Replacements in a minibinder against FabZ

The starting design is a 93-residue helical minibinder that lays two helices against FabZ, the 3-hydroxyacyl-[acyl-carrier-protein] dehydratase of Rickettsia africae. Every structure and outcome here comes from computational prediction, not measurement.

Target sequence: MIIDITEIMDWIPHRYPFLLVDRVLKIDPNKSITGIKNVTVNEPQFTGHFPARPVMPGVLMVEAMAQLAAVLVAKSLGSTKNKEVFLMTIENAKFRRIVQPGDTMYIHAVIDQQRANVWKFSSTVTVEGEIAAESKFTAMIKDKT

Starting design: GEEEKEYAKDQLRGLKPFMKAVAAAVIRAIKTNDPKRKERKDLIKQRFNLWVKLVKEANKDKEDDPEIRKLLKKAKDDADKYFKEFKEAEEAQ

In silico complex, binder last:
């Protein structure tokens, strides 16, 4: 089931310029999610010092993975009202291919473990069928006070 | 090698304007009394701290390059600067 940007904005609090997921292509609650981020030249990371070689920073590829995972958490719980999603760790980040404006990142995240309020993920970014990035990360879901 | 260091520098240079744009958006949300302003600020503070840790760890074997050291320090200093600006914007409200 496709989830568009307006519904994504209902599920997570991220907003321009810090919203790095454009569309969900497929979601299996409590299991996995696939989405996209189109990389375009108008994004802030490409201003100034990148006139000859615009490179998507690896940290922002991991951020896109984490935002897509947050959508998966929200959909799996049915609501994150009065809850905070706290990204605790990022582990084993590897960047295997340069990503540039004009590329579409296909982002895949799976839940490896979920125990109580702690959720562990494995995620990849692919571009044109090739792995560009992979990482593992852990999030904690806490009640707001 | 040198190619890995240049790629690292390219990535770090892109992070600087991105952090600036994100921080500016948080400050605007605070100044315009956006109903999500506190949630957006808290999210960004948490992520800037995590990103600074991540880029430092990912590049610790490249700190013999003085430009990489400078870019890493800049990311941390910028995060701290923006956190002060968020607080100042809140107090002005």
């Amino acid at each position: 089931m496709i989830i568009d940007i307006t519904e994504i904005m209902d599920w997570i609090p991220h907003r321009y310029p810090f919203l790095l997921v454009d569309r969900v292509l497929k979601i299996d609650p409590n299991k996995s999610i696939t989405g996209i981020k189109n990389v375009t030249v108008n994004e802030p990371q490409f201003t100034g010092h990148f006139p000859a070689r615009p490179v998507m920073p690896g940290v922002l590829m991991v951020e896109a993975m984490a935002q897509l995972a947050a959508v998966l958490v929200a959909k799996s719980l049915g609501s994150t009202k009065n809850k905070e999603v706290f990204l605790m760790t990022i582990e084993n980040a590897k960047f295997r291919r340069i990503v540039q404006p004009g590329d579409t990142m296909y982002i895949h995240a799976v839940i490896d473990q979920q125990r109580a309020n702690v959720w562990k993920f494995s995620s990849t970014v692919t571009v044109e069928g090739e792995i560009a990035a992979e990482s593992k990360f852990t999030a904690m879901i806490k009640d707001k006070t | 090698g040198e190619e890995e260091k240049e790629y690292a520098k390219d990535q770090l240079r892109g992070l600087k304007p991105f952090m600036k744009a994100v921080a500016a958006a948080v400050i605007r949300a605070i100044k315009t009394n956006d109903p999500k302003r506190k949630e957006r600020k808290d999210l960004i503070k948490q992520r800037f701290n995590l990103w600074v840790k991540l880029v430092k760890e990912a590049n610790k074997d490249k700190e013999d390059d003085p430009e990489i050291r400078k870019l890493l320090k800049k990311a941390k200093d910028d995060a701290d600067k923006y956190f002060k600006e968020f607080k100042e914007a809140e107090e002005a409200q």

Binder helix 1 runs mostly along target loops, while helix 2 lies across the target helix carrying V59 and E63 and the strand carrying F86 and L87. Below, target residues are labeled as the target's or FabZ's, and all others belong to the binder. Each mutant is compared with the current lead, the best design up to that point.

The first mutant combines Y7Q, F18I, L43S and Q46W. Originally, Y7 touches target V55 and I98, F18 nestles among target F18, L20, P44, Q45 and L60, L43 meets target H14 and F18, and Q46 hydrogen-bonds to the target L87 backbone. It scores far below the start. I18 reaches less of the hydrophobic patch, S43 has no stable partner, and W46 lacks the hydrogen bond. Any of these losses could contribute.

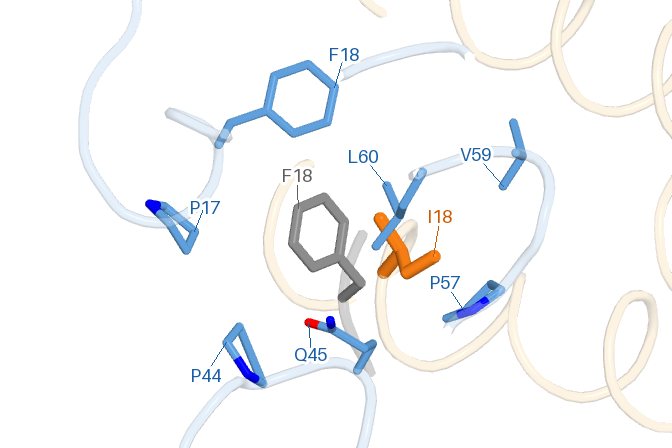
F18I among target P17, F18, P44, Q45 and L60, with the old side chain gray, the new one orange and target residues blue. Only one of the repeated predictions is pictured each time, with dashes for its possible hydrogen bonds; the text follows the consensus of the predictions, so the two can differ.

Next come Q46N and W51Y. Besides its backbone bond, Q46 touches target F86, while W51 contacts target F18, V59 and L60 and hydrogen-bonds to target E63. The pair ranks better and becomes the current lead. N46 keeps its bond and adds packing against target L87, and Y51 retains target V59 and the bond to target E63. Smaller side chains may make the same polar contacts more comfortably, though neither replacement can be credited alone.

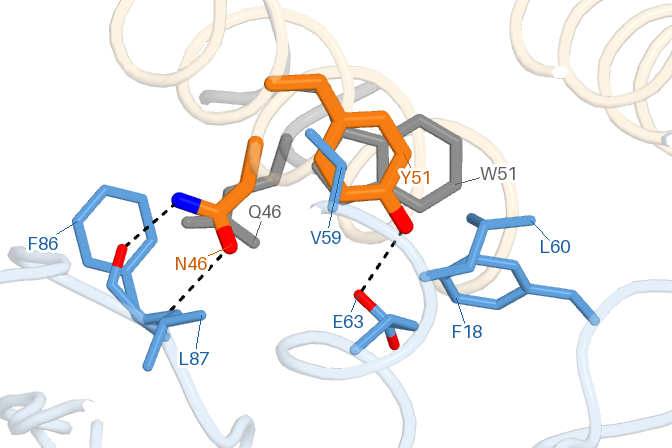
W51Y and Q46N near target V59, E63, F86 and L87.

I44T alters a residue resting against target F18, and its companion K62L alters a loop residue off the interface. The mutant scores level with the current lead, which stays. T44 only grazes target F18, so close packing here seems dispensable.

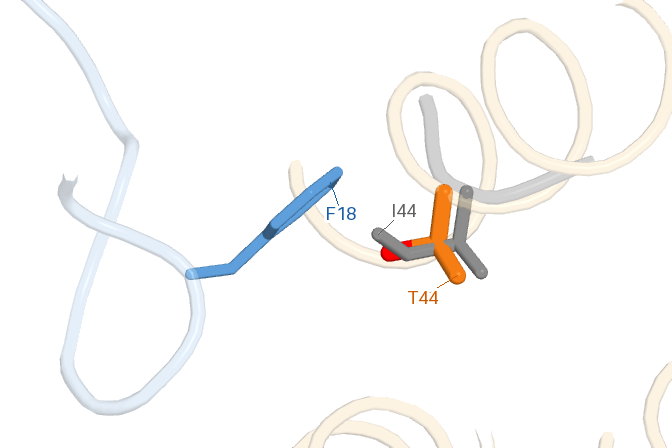
I44T beside target F18.

With G14E and K20R, the old glycine just brushes target Q45 and P57, and the lysine has no lasting contact. The ranking is essentially unchanged. E14 reaches target Q45, F46, P54 and V55 and hydrogen-bonds to the backbone of the last. The cost of partly burying a charge may offset these gains.

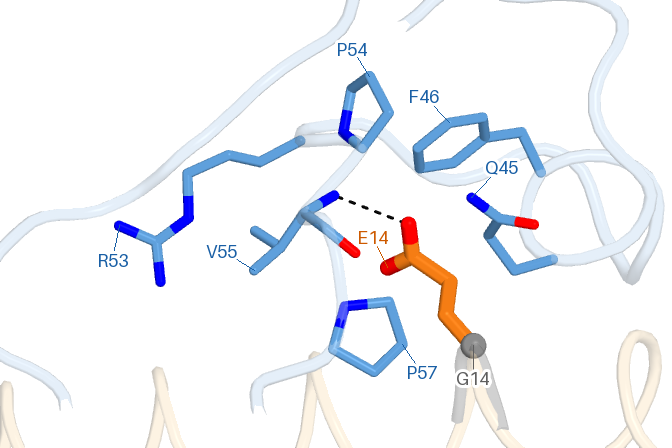
G14E near target Q45, F46, P54 and V55.

K31R and K81R exchange two lysines that do not engage FabZ. This mutant ranks about the same as the current lead. The arginines keep the charge and also stay off the target, which probably explains the tie.

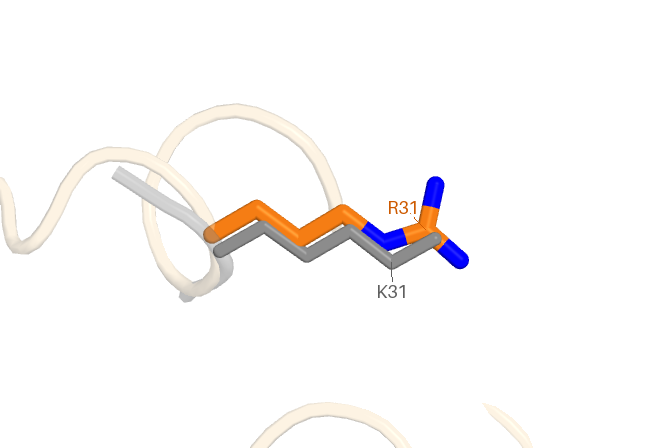
K31R, with no target residue near enough to draw.

Y7M and V22T change residues that touch target V55 and I98, and target P17 and F18, respectively. The result is neither clearly above nor below the current lead. M7 keeps only target I98, T22 keeps only target F18, and D10 loses its salt bridge to target R53. The contacts do not make clear why this costs so little.

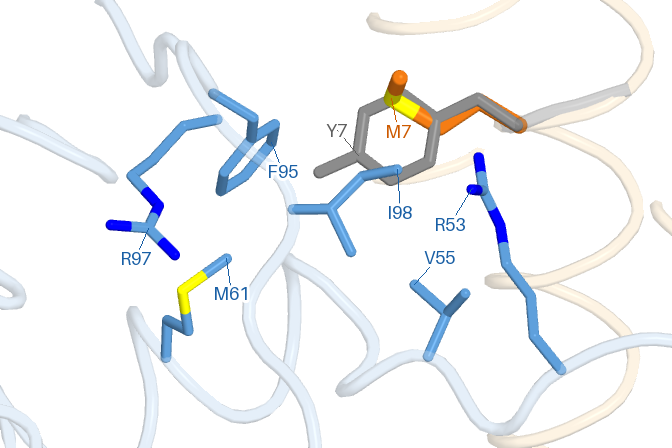
Y7M near target R53, V55, F95 and I98.

Another mutant pairs G14L, at the lightly contacting glycine, with Y51V, at the tyrosine that meets target V59 and E63. It scores on a par with the current lead. L14 settles against target Q45, F46, V55 and P57, while V51 keeps only target V59. Either a gain cancels a loss, or the hydrogen bond from Y51 is not essential.

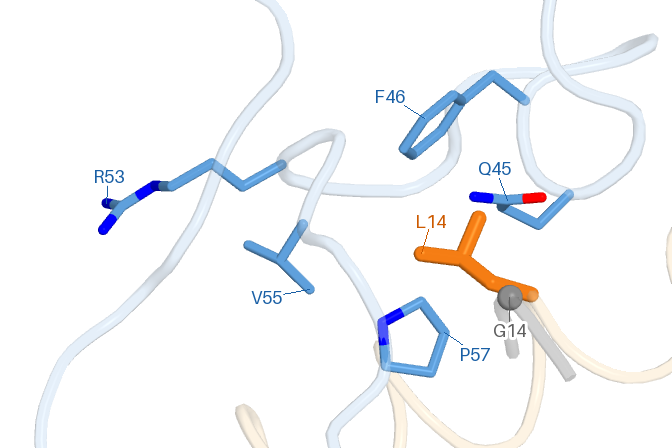
G14L near target Q45, F46, V55 and P57.

N46Q restores glutamine where asparagine lies against target F86 and L87, and K70A trims a helix 3 lysine outside the interface. Together they rank worse. Q46 keeps the backbone bond but loses the packing against target L87. This suggests that the shorter amide fits the strand better, although K70A is not separated out.

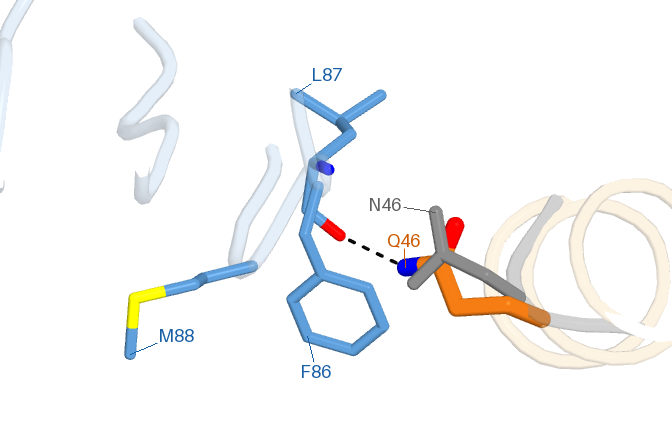
N46Q beside target F86, L87 and M88.

D10I, G14M, I44A and Y82H arrive together. D10 pairs with target R53 and touches target V55, G14 skims target Q45 and P57, I44 meets target F18, and Y82 has no target partner. The ranking hardly moves, so the current lead stays. I10 gives up the salt bridge and reaches target P51, M14 spreads over the neighboring loop residues, and A44 nearly loses target F18. New nonpolar contact may balance the losses.

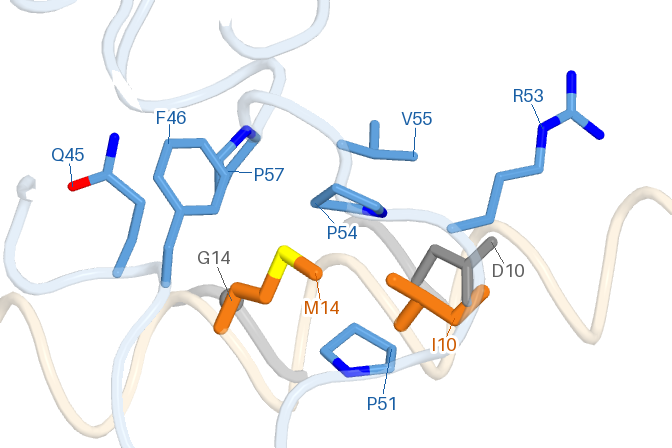
G14M and D10I near target Q45, F46, P51, R53 and V55.

Y7N and A25F replace the tyrosine on target V55 and I98 and the alanine on target P17. This mutant also roughly ties with the current lead and is not kept. N7 hydrogen-bonds to target R53 and still touches target I98, while the ring of F25 finds no partner beyond target P17. Both positions appear to have some latitude.

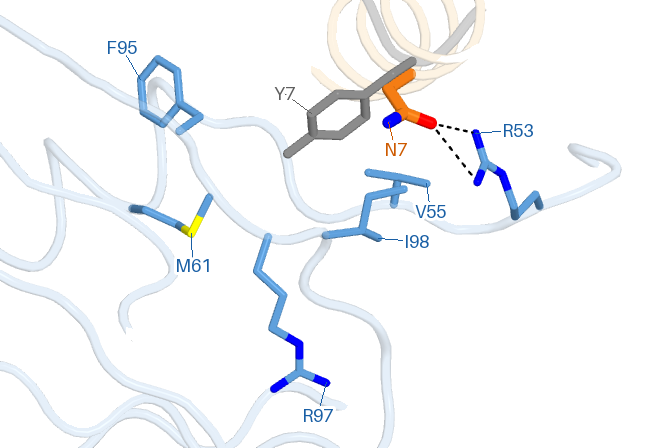
Y7N near target R53, V55 and I98.

Among A25S, K31R, A75I and E85Q, only the first changes a contact residue, the alanine against target P17. The mutant scores slightly above the current lead, and all four replacements carry forward. S25 keeps that contact, the other three stay off the target, and L15 now rests against target V59. The contacts do little to explain the gain, which might come from within the binder's own fold.

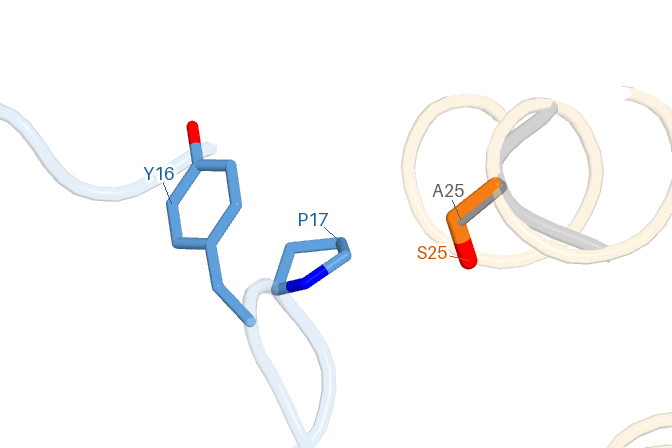
A25S beside target Y16 and P17.

A58V and K70A then change two residues without a stable hold on FabZ. Ranking slightly better, this mutant takes over as the current lead. V58 reaches target F95, while A70 remains off the interface. Extending the hydrophobic face of helix 2 is a plausible reason, though valine is not tested alone. K70A has now appeared in both a loss and a gain, which points further toward N46Q as the earlier problem.

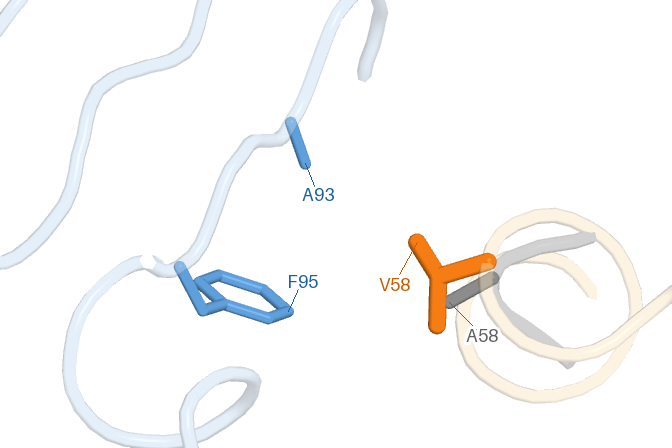
A58V near target A93 and F95.

V22K and N46Y act on the valine against target P17 and F18 and the asparagine bonded to the target L87 backbone. The mutant falls far below the current lead. K22 keeps only target F18, Y46 bonds to the target M88 backbone instead, and binder F18 loses target L20 and Q45. A charge on a nonpolar patch, a bulky ring against the strand, or both may disturb how the binder sits.

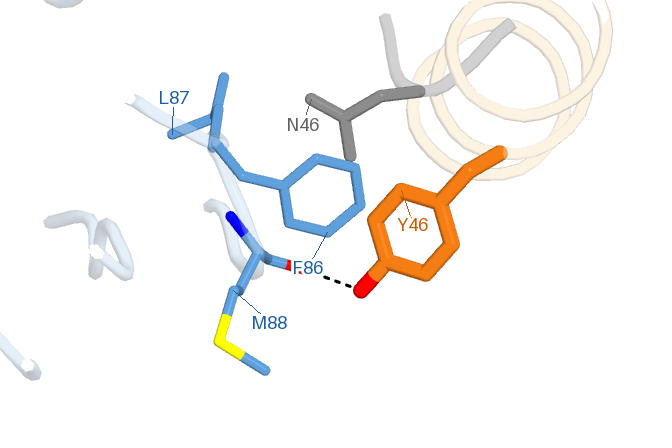
N46Y beside target F86, L87 and M88.

L54G and V55Y change neighbors on helix 2, where L54 lies against target V59 and I90 and binder V55 only brushes target V59. This combination ranks worse. Y55 hydrogen-bonds to the backbone of target G58 and V59, but G54 makes no lasting contact and L50 loses target I90. The new bonds may not repay the lost packing, and glycine also tends to destabilize helices.

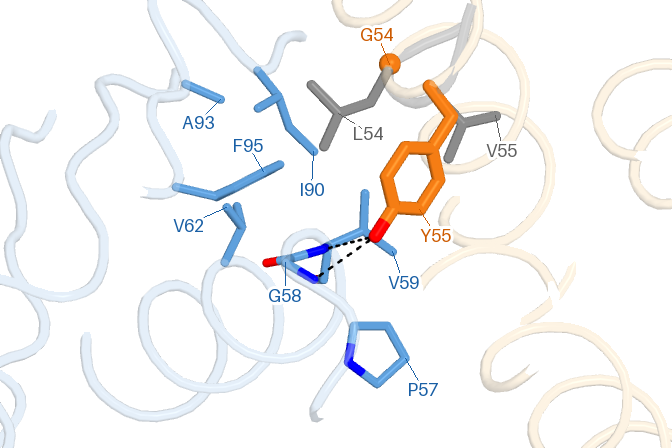
V55Y and L54G near target G58, V59, I90 and F95.

D10L, S25P, E39K and I75A form another mutant. D10 has a salt bridge to target R53, S25 touches target P17, E39 meets target P13 and pairs with target K144, and I75 is off the interface. It scores below the current lead. L10 still touches target R53 and V55, but both salt bridges are gone and P25 scarcely reaches target P17. Earlier mutants tolerate losing the D10 bridge, so likelier causes are the proline within a helix, the charge reversal, or the undoing of A75I.

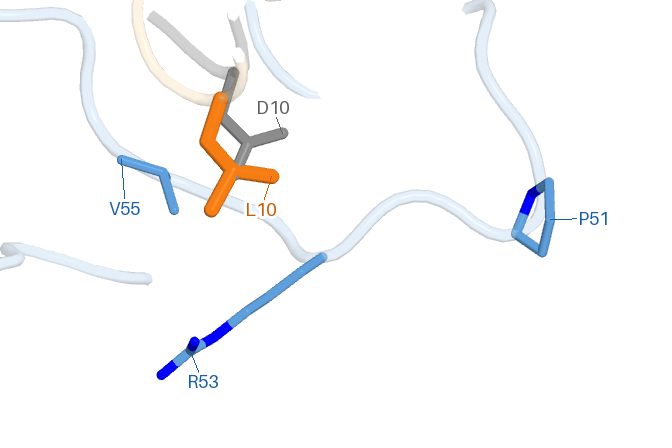
D10L near target P51, R53 and V55.

The best design overall is the one reached with A58V and K70A, which also carries A25S, K31R, Q46N, W51Y, A75I and E85Q. It ranks far better than the start, and its interface is predicted with confidence.

Final design: GEEEKEYAKDQLRGLKPFMKAVAASVIRAIRTNDPKRKERKDLIKNRFNLYVKLVKEVNKDKEDDPEIRALLKKIKDDADKYFKQFKEAEEAQ

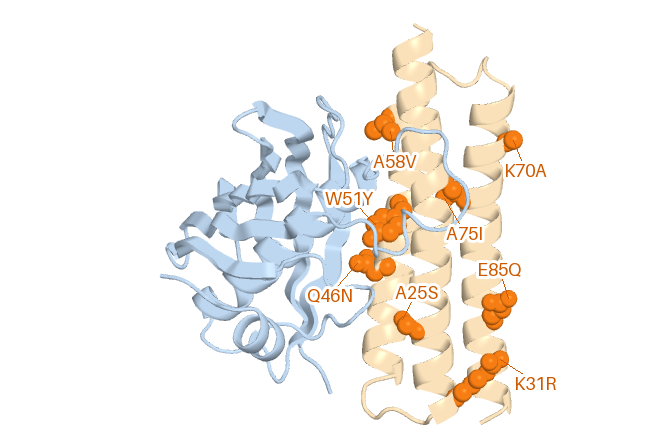
The final complex, with FabZ pale blue, the binder pale orange and side chains that differ from the start as orange spheres.

For this target, the predictions favor a hydrophobic face across two helices, with well-placed polar contacts. On helix 1, aromatic F18 and nonpolar V22 cover the patch around target P17, F18, L20 and L60, joined by L43 from helix 2. Aliphatic L50, L54 and V58 continue across target L87, I90, V59 and F95. Position 46 does best with a short amide bonded to the target L87 backbone, while positive R47 and the hydroxyl of Y51 meet target E63. Acidic D10 and E39 complement target R53 and K144, although D10 appears replaceable.

Positions 7, 14 and 44 tolerate several side chains, and extra contact at 14 brings no net gain in the combinations tried. The predictions disfavor mutants that put a large aromatic at 46, lysine at 22 or 39, proline at 25, glycine at 54, or smaller residues at 18 and 43. Each of those comes alongside other replacements, so its individual cost remains an inference.